Side-chain choices in a minibinder against a Vibrio N-acetyltransferase domain-containing protein

The starting design was an 82-residue minibinder, modelled against an N-acetyltransferase domain-containing protein from Vibrio.

Starting design: MLRPVKLTKAQAREVRRRAREAAREMTGGKLAIVLMNDDGEIVVTVDNLSSDEPVTASFRLSGEPPEVLDPDAPPVKLLIFR

Target: MGYTVRNAVRDEANQIAKIHVDSWQVAYRGLMPQSYIDQFTRERRERMWTRVMTEQLANLIVVEKQKEIVGFLSYELPNHSSEDKTAIVTCCYVSPLYFGQGAGSALFDELETRLLSTPVMQISLKALDTNKQGLNFYKKCGFVRSGEEESEVIDDMTLNDVTLVKYIART

Modelled complex:
């Protein structure tokens, strides 16, 4: 209630970058090396989101409350020549000030509505297995584990991502 | 010399892992551009979207070689976010 979801515009990269940094500092504290988290500065994330939008590398939507951007979601549609009918959510982050207040659900509701006009049959995303709040949120959104996992070692910590999938319900 | 290829889902997963390993010291989002050389090795160039210099790596896929595409086809691009 009170949320608006729309496409990001190019001059909003700095605002999106702030949410990205702030969400990481809160959500991943203790789950990733702090020195690794700190390397993703607002300036670096702003340059990244600027390029994503200007080069159209992914679709980027934002959720607003009272004209303030409070979250964002980026996704890729499947390659036209691929048999894979999967949309990939590459990022979904909400300002820590708005955690648990429905902003993430609003982003996914808009994504699923958009996908109804495409041949996409499922959504896929990855999440750290130790990120219990994120995993619980995706479960409430109807995602289930695919069984796929992928590990990476960062500064002697092993980060294990699990793949989650949700089939698109069509009527 | 370098040719675009079509990757299966499994091959794309292996390329993402190798690209992430090659660009481990880069921070931010990464764009991996995937080609193949005449020796059948994947040549991946990882562009750090945050302005670091790109990193290039080559390797052979562990299973079947990928399908080779026309030289004019666009290369596969893999977006690697965190």
């Amino acid at each position: 209630m009170g949320y608006t979801v729309r496409n990001a515009v190019r001059d909003e990269a700095n605002q999106i970058a702030k949410i990205h940094v702030d969400s990481w500092q809160v959500a991943y504290r203790g789950l990733m090396p702090q020195s690794y988290i700190d390397q993703f500065t607002r300036e670096r994330r702003e340059r990244m989101w600027t390029r994503v939008m200007t080069e159209q590398l992914a679709n980027l939507i934002v959720v607003e409350k009272q004209k303030e951007i409070v979250g964002f979601l980026s996704y890729e549609l499947p390659n036209h020549s691929s048999e894979d009918k999967t949309a990939i959510v590459t990022c979904c982050y909400v300002s820590p000030l708005y955690f648990g207040q429905g902003a993430g659900s609003a982003l996914f509701d808009e994504l699923e509505t958009r996908l109804l006009s495409t041949p996409v049959m499922q959504i896929s995303l990855k999440a750290l297995d130790t990120n219990k709040q994120g995993l619980n949120f995706y479960k409430k959104c109807g995602f289930v584990r695919s069984g796929e996992e992928e590990s990476e070692v960062i500064d002697d910590m092993t980060l294990n991502d699990v793949t989650l999938v949700k089939y698109i319900a069509r009527t | 010399m370098l040719r675009p290829v079509k990757l299966t889902k499994a091959q794309a997963r292996e390329v993402r892992r190798r690209a992430r390993e090659a660009a481990r010291e880069m921070t931010g989002g990464k764009l991996a551009i995937v080609l193949m050389n005449d020796d059948g090795e994947i040549v991946v160039t990882v562009d750090n979207l945050s302005s670091d210099e790109p990193v290039t790596a080559s390797f052979r896929l562990s299973g079947e070689p990928p399908e080779v595409l026309d030289p004019d086809a666009p290369p596969v691009k893999l977006l690697i976010f965190r």

All structures and binding changes were predicted computationally, and none was confirmed by measurement.

The binder's C-terminal F81 sat against target M48, W49, V52, T90 and C91, while its neighbor R82 lay on target W24 and Y36 and paired with E152 and D161. Binder D47, L49, S50 and S51 lined an arginine-rich target helix bearing R44, R47 and R51. Binder T27 rested nearby, and the binder's first helix added polar contacts.

1. The first candidate combined two loop substitutions, T27D and D52W. T27 had touched target Q39 and F40 and hydrogen-bonded to R44, which D52 only grazed. The predicted interaction suffered, so the start remained the working design. D27 formed a salt bridge with target R44 but left Q39 and F40, and W52 found no lasting partner. Lost packing may have outweighed the new charge pair, though either substitution could have been responsible.

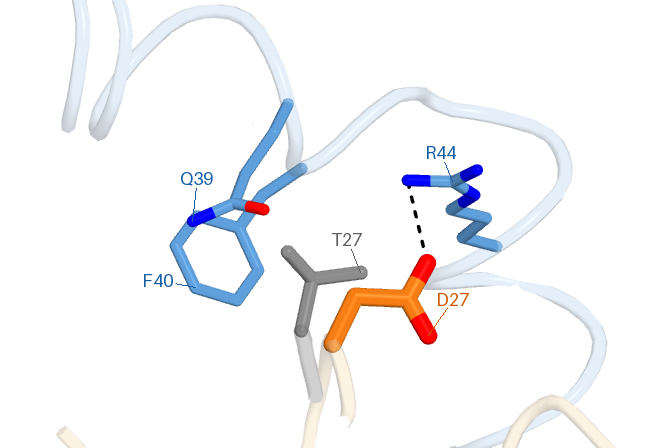
T27D beside target Q39, F40 and R44, with the old side chain gray, the new one orange and target residues blue. Dashes in these pictures mark polar contacts in a single prediction; the description keeps to bonds found in a majority of the models.

2. L49T changed a loop leucine that lay against target M48, R51 and L57. Compared with the working design, it was predicted to be far worse and was dropped. T49 could not be placed with confidence. A short, polar threonine probably could not cover this largely nonpolar patch.

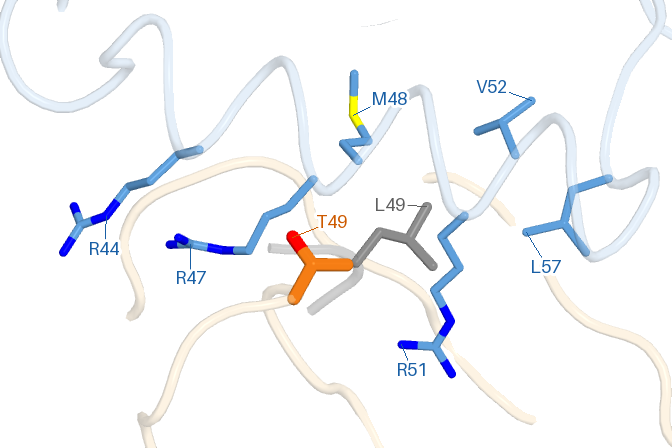
L49T with target M48, R51, V52 and L57.

3. R16E, in the first helix, came with S50E, in a loop. R16 had no stable partner, while S50 touched target R44 and hydrogen-bonded to its backbone. The pair was expected to raise affinity, and both entered the working design. E50 formed salt bridges with target R44 and R45, contacted M48 and made a backbone hydrogen bond to R47, whereas E16 only brushed target K126. An acid among arginines was the likeliest explanation, although the two changes were not separated.

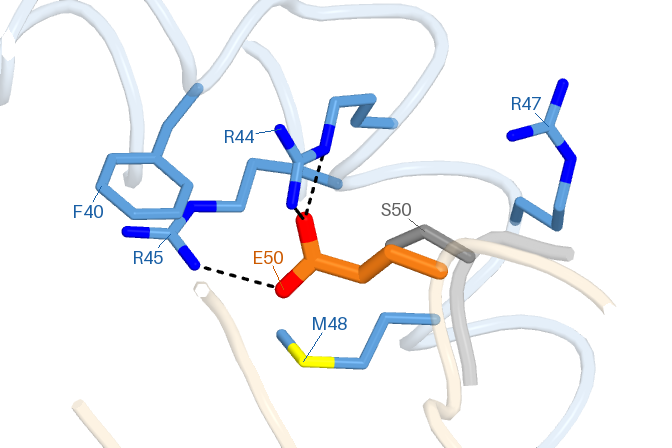
S50E with target R44, R45, R47 and M48.

4. T8S trimmed a loop residue that just reached target H80. Taken on its own, it appeared binding-neutral in the prediction, and T8 stayed. Serine made no persistent contact, suggesting that the lost methyl group had contributed little.

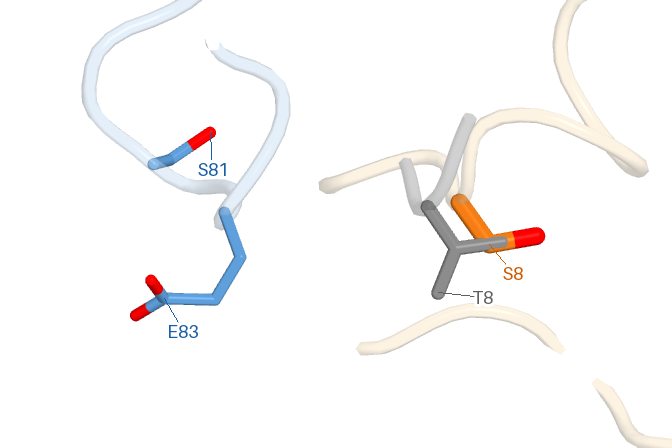
T8S near target S81 and E83.

5. D47W and K77E altered the second and fourth strands. D47 had formed a salt bridge with target R51, and K77 had grazed target N79. Introduced together, they were a large predicted setback and were discarded. W47 scarcely reached target R51, and E77 only brushed target L57. The broken salt bridge was a plausible cause, but the charge reversal at binder position 77 could also have mattered.

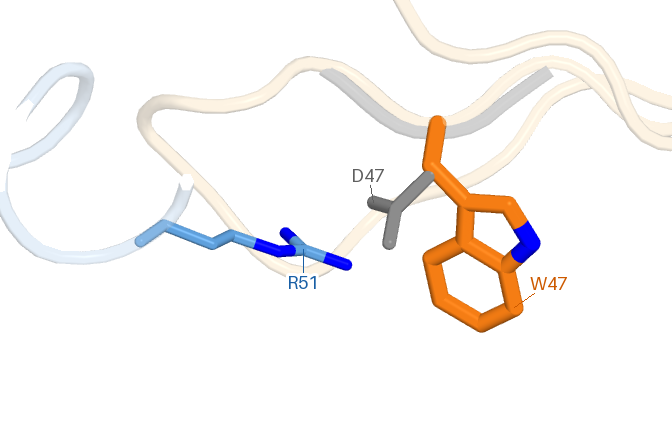
D47W beside target R51.

6. A12N replaced a first-helix alanine resting on target H80. The modelled interaction was essentially unaffected, and A12 was retained. N12 held no steady contact, while binder L79 picked up target L57. The contact with target H80 therefore seemed dispensable.

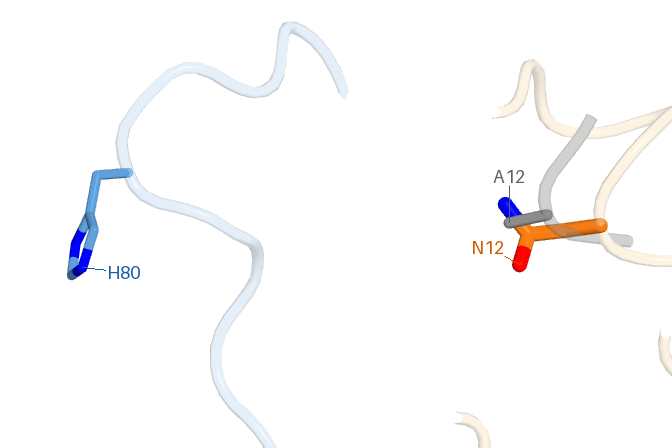
A12N beside target H80.

7. L31E and K77S changed the first and fourth strands, where L31 leaned on target L57 and K77 lightly touched target N79. This candidate was computed to be worse than the working design and was set aside. E31 still met target L57 but brought its charge close to target E55, and S77 made only glancing contacts. Repulsion between the acids may explain the loss, although K77S was not tested alone.

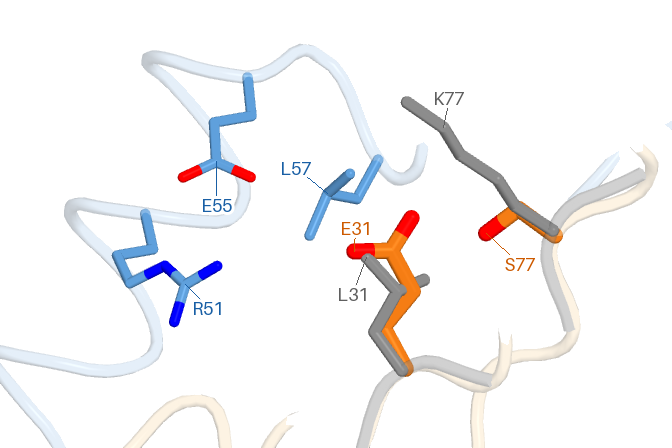
L31E and K77S with target R51, E55 and L57.

8. K6R changed a loop residue lying on target S81, and E16K reversed a helix charge at the edge of target K126. Together they were expected to leave affinity intact, and neither was kept. R6 added a hydrogen bond to target S81, and K16 skimmed target I88. Unless the two effects cancelled, the charge at binder position 16 mattered little.

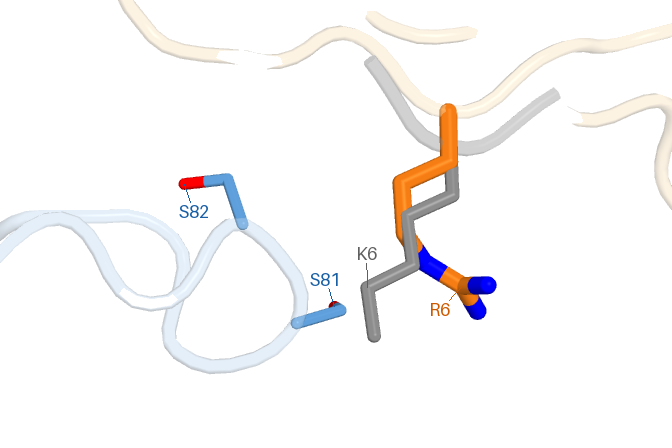
K6R near target S81 and S82.

9. F81I changed the loop residue seated among target M48, W49, T90 and C91. By itself, it appeared to favor binding in the prediction and joined the working design. I81 kept all those neighbors, while binder L79 gained target L57 and binder R82 gained a backbone hydrogen bond to target H20. The smaller, still hydrophobic side chain may have let the C-terminus settle better.

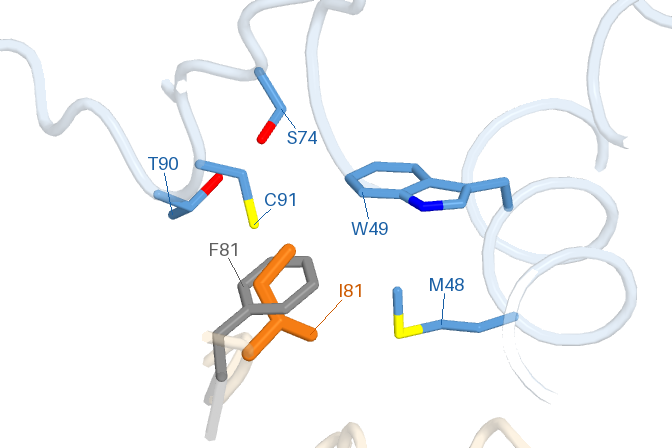
F81I among target M48, W49, T90 and C91.

10. T27H replaced the loop threonine, which by then touched target Y36 and F40 and hydrogen-bonded to Q39 and R44. In this binder it was a neutral change for predicted binding, so T27 stayed. Histidine lost the side-chain bond to target R44 but preserved the backbone bond, the bond to Q39 and the aromatic contacts, which apparently sufficed.

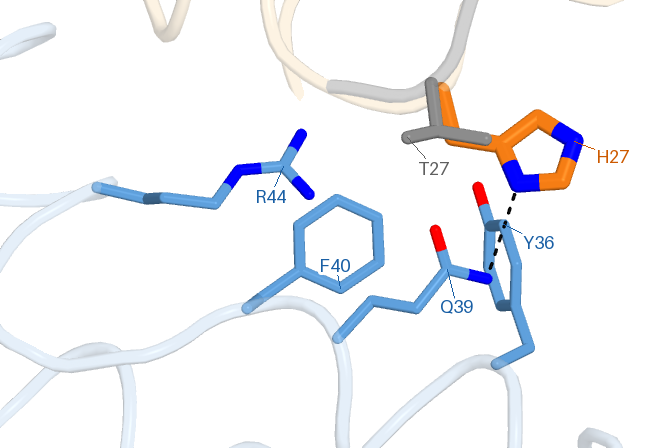
T27H with target Y36, Q39, F40 and R44.

11. A32V and I80L altered positions in the first and fourth strands that had no regular contact with the target. The predicted interaction benefited, and both were carried forward. Neither new residue engaged the target steadily, so the contacts did not explain the gain. A change in the binder's own packing was one possibility.

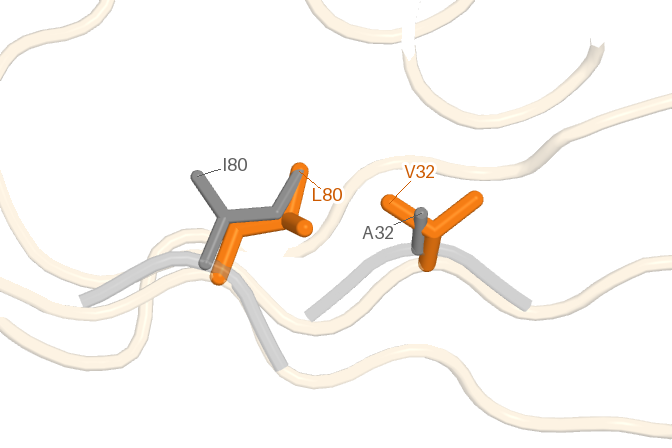
A32V and I80L, with no target residue close enough to be drawn.

12. G28R and I81V changed two loop positions. G28 had grazed target F40 and R44, and I81 had nestled against target M48, W49, T90 and C91. Relative to the working design, the prediction was far worse, and neither was adopted. R28 reached target Y36, F40, I154 and E152, but binder T27 lost Y36, Q39 and F40. V81 no longer met target W49 or T90. Arginine may have displaced its neighbor, valine may have been too small, or both.

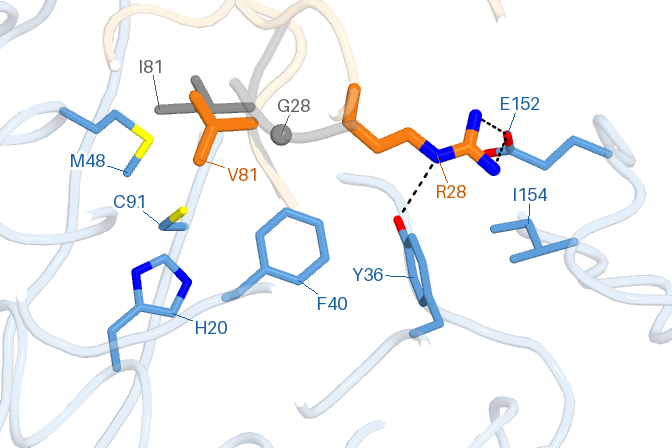
I81V and G28R with target Y36, F40, M48, C91 and E152.

13. T27R was paired with R82I at the C-terminus. T27 had engaged target Y36, Q39, F40 and R44, while R82 lay on target W24 and M32 and paired with D161. The combination was expected to lower affinity and was not kept. R27 retained most of threonine's contacts and added a salt bridge to target D155, whereas I82 lost target M32 and D161. Binder L49 also slipped off target L57. Losing the terminal arginine seemed the likelier cause, though it was not isolated.

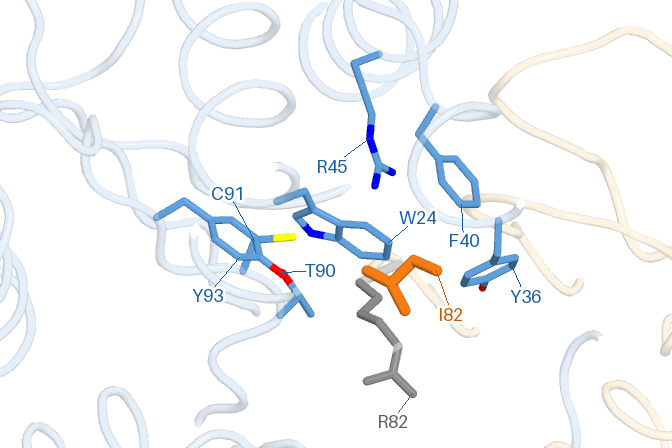
R82I with target W24, Y36, R45 and Y93.

14. E50S came with L79P in the fourth strand. E50 had paired with target R44 and R45, and L79 had rested on target L57 and E76. Together they were a large setback for predicted binding, and the working design stood. S50 made hydrogen bonds but no salt bridges, and P79 kept leucine's neighbors. The lost charge could have hurt, as could proline, which lacks the backbone NH used in strand pairing.

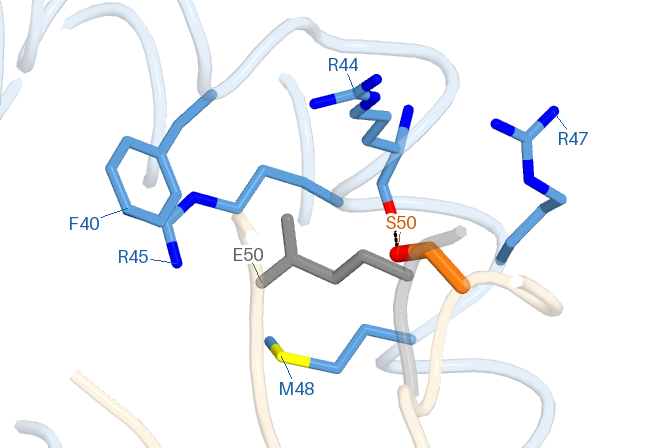
E50S with target R44, R45, R47 and M48.

15. E50F alone replaced the loop glutamate that touched target M48 and paired with R44 and R45. The computed interaction suffered, and E50 remained. F50 lay against target F40, R44 and M48, but the salt bridges vanished and binder T27 lost its hydrogen bonds to R44. Nonpolar bulk apparently could not replace complementary charge here.

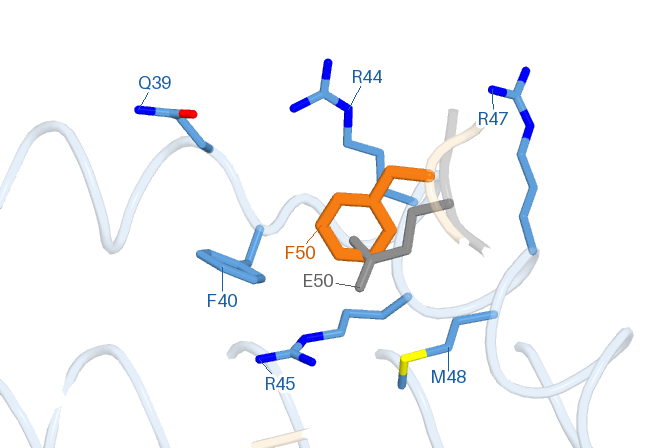
E50F with target F40, R44, R45 and M48.

The best design overall was candidate 11, carrying R16E, A32V, S50E, I80L and F81I. It was predicted to bind far better than the start, and its interface was modelled with confidence.

Final design: MLRPVKLTKAQAREVERRAREAAREMTGGKLVIVLMNDDGEIVVTVDNLESDEPVTASFRLSGEPPEVLDPDAPPVKLLLIR

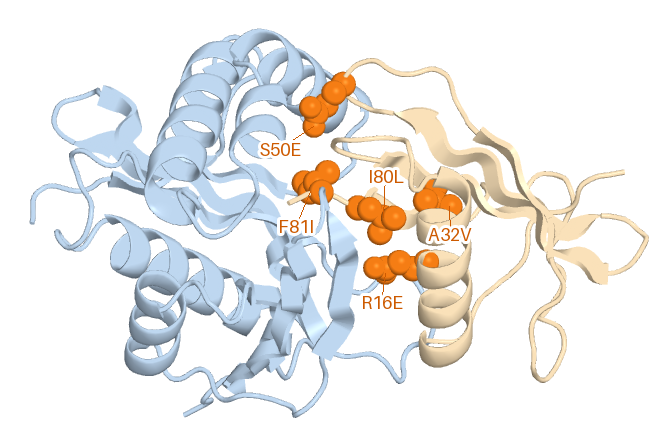
The final complex, with the target pale blue, the binder pale orange and side chains that differ from the start as orange spheres.

For this target, the predictions favored acids at binder positions 47 and 50, facing target R51, R44 and R45, with leucines at binder positions 31, 49 and 79 around target L57. At position 81 they preferred isoleucine to phenylalanine, and at 82 an arginine able to reach target D161. Position 27 accepted threonine or histidine, both able to pack and hydrogen-bond. Away from the interface, binder V32 and L80 were favored as a pair.

The predictions argued most directly against threonine at 49 and phenylalanine at 50. Less certainly, because the changes came in pairs, they disfavored acids at 27 or 31, bulk at 28 or 47, proline at 79, valine at 81 and isoleucine at 82.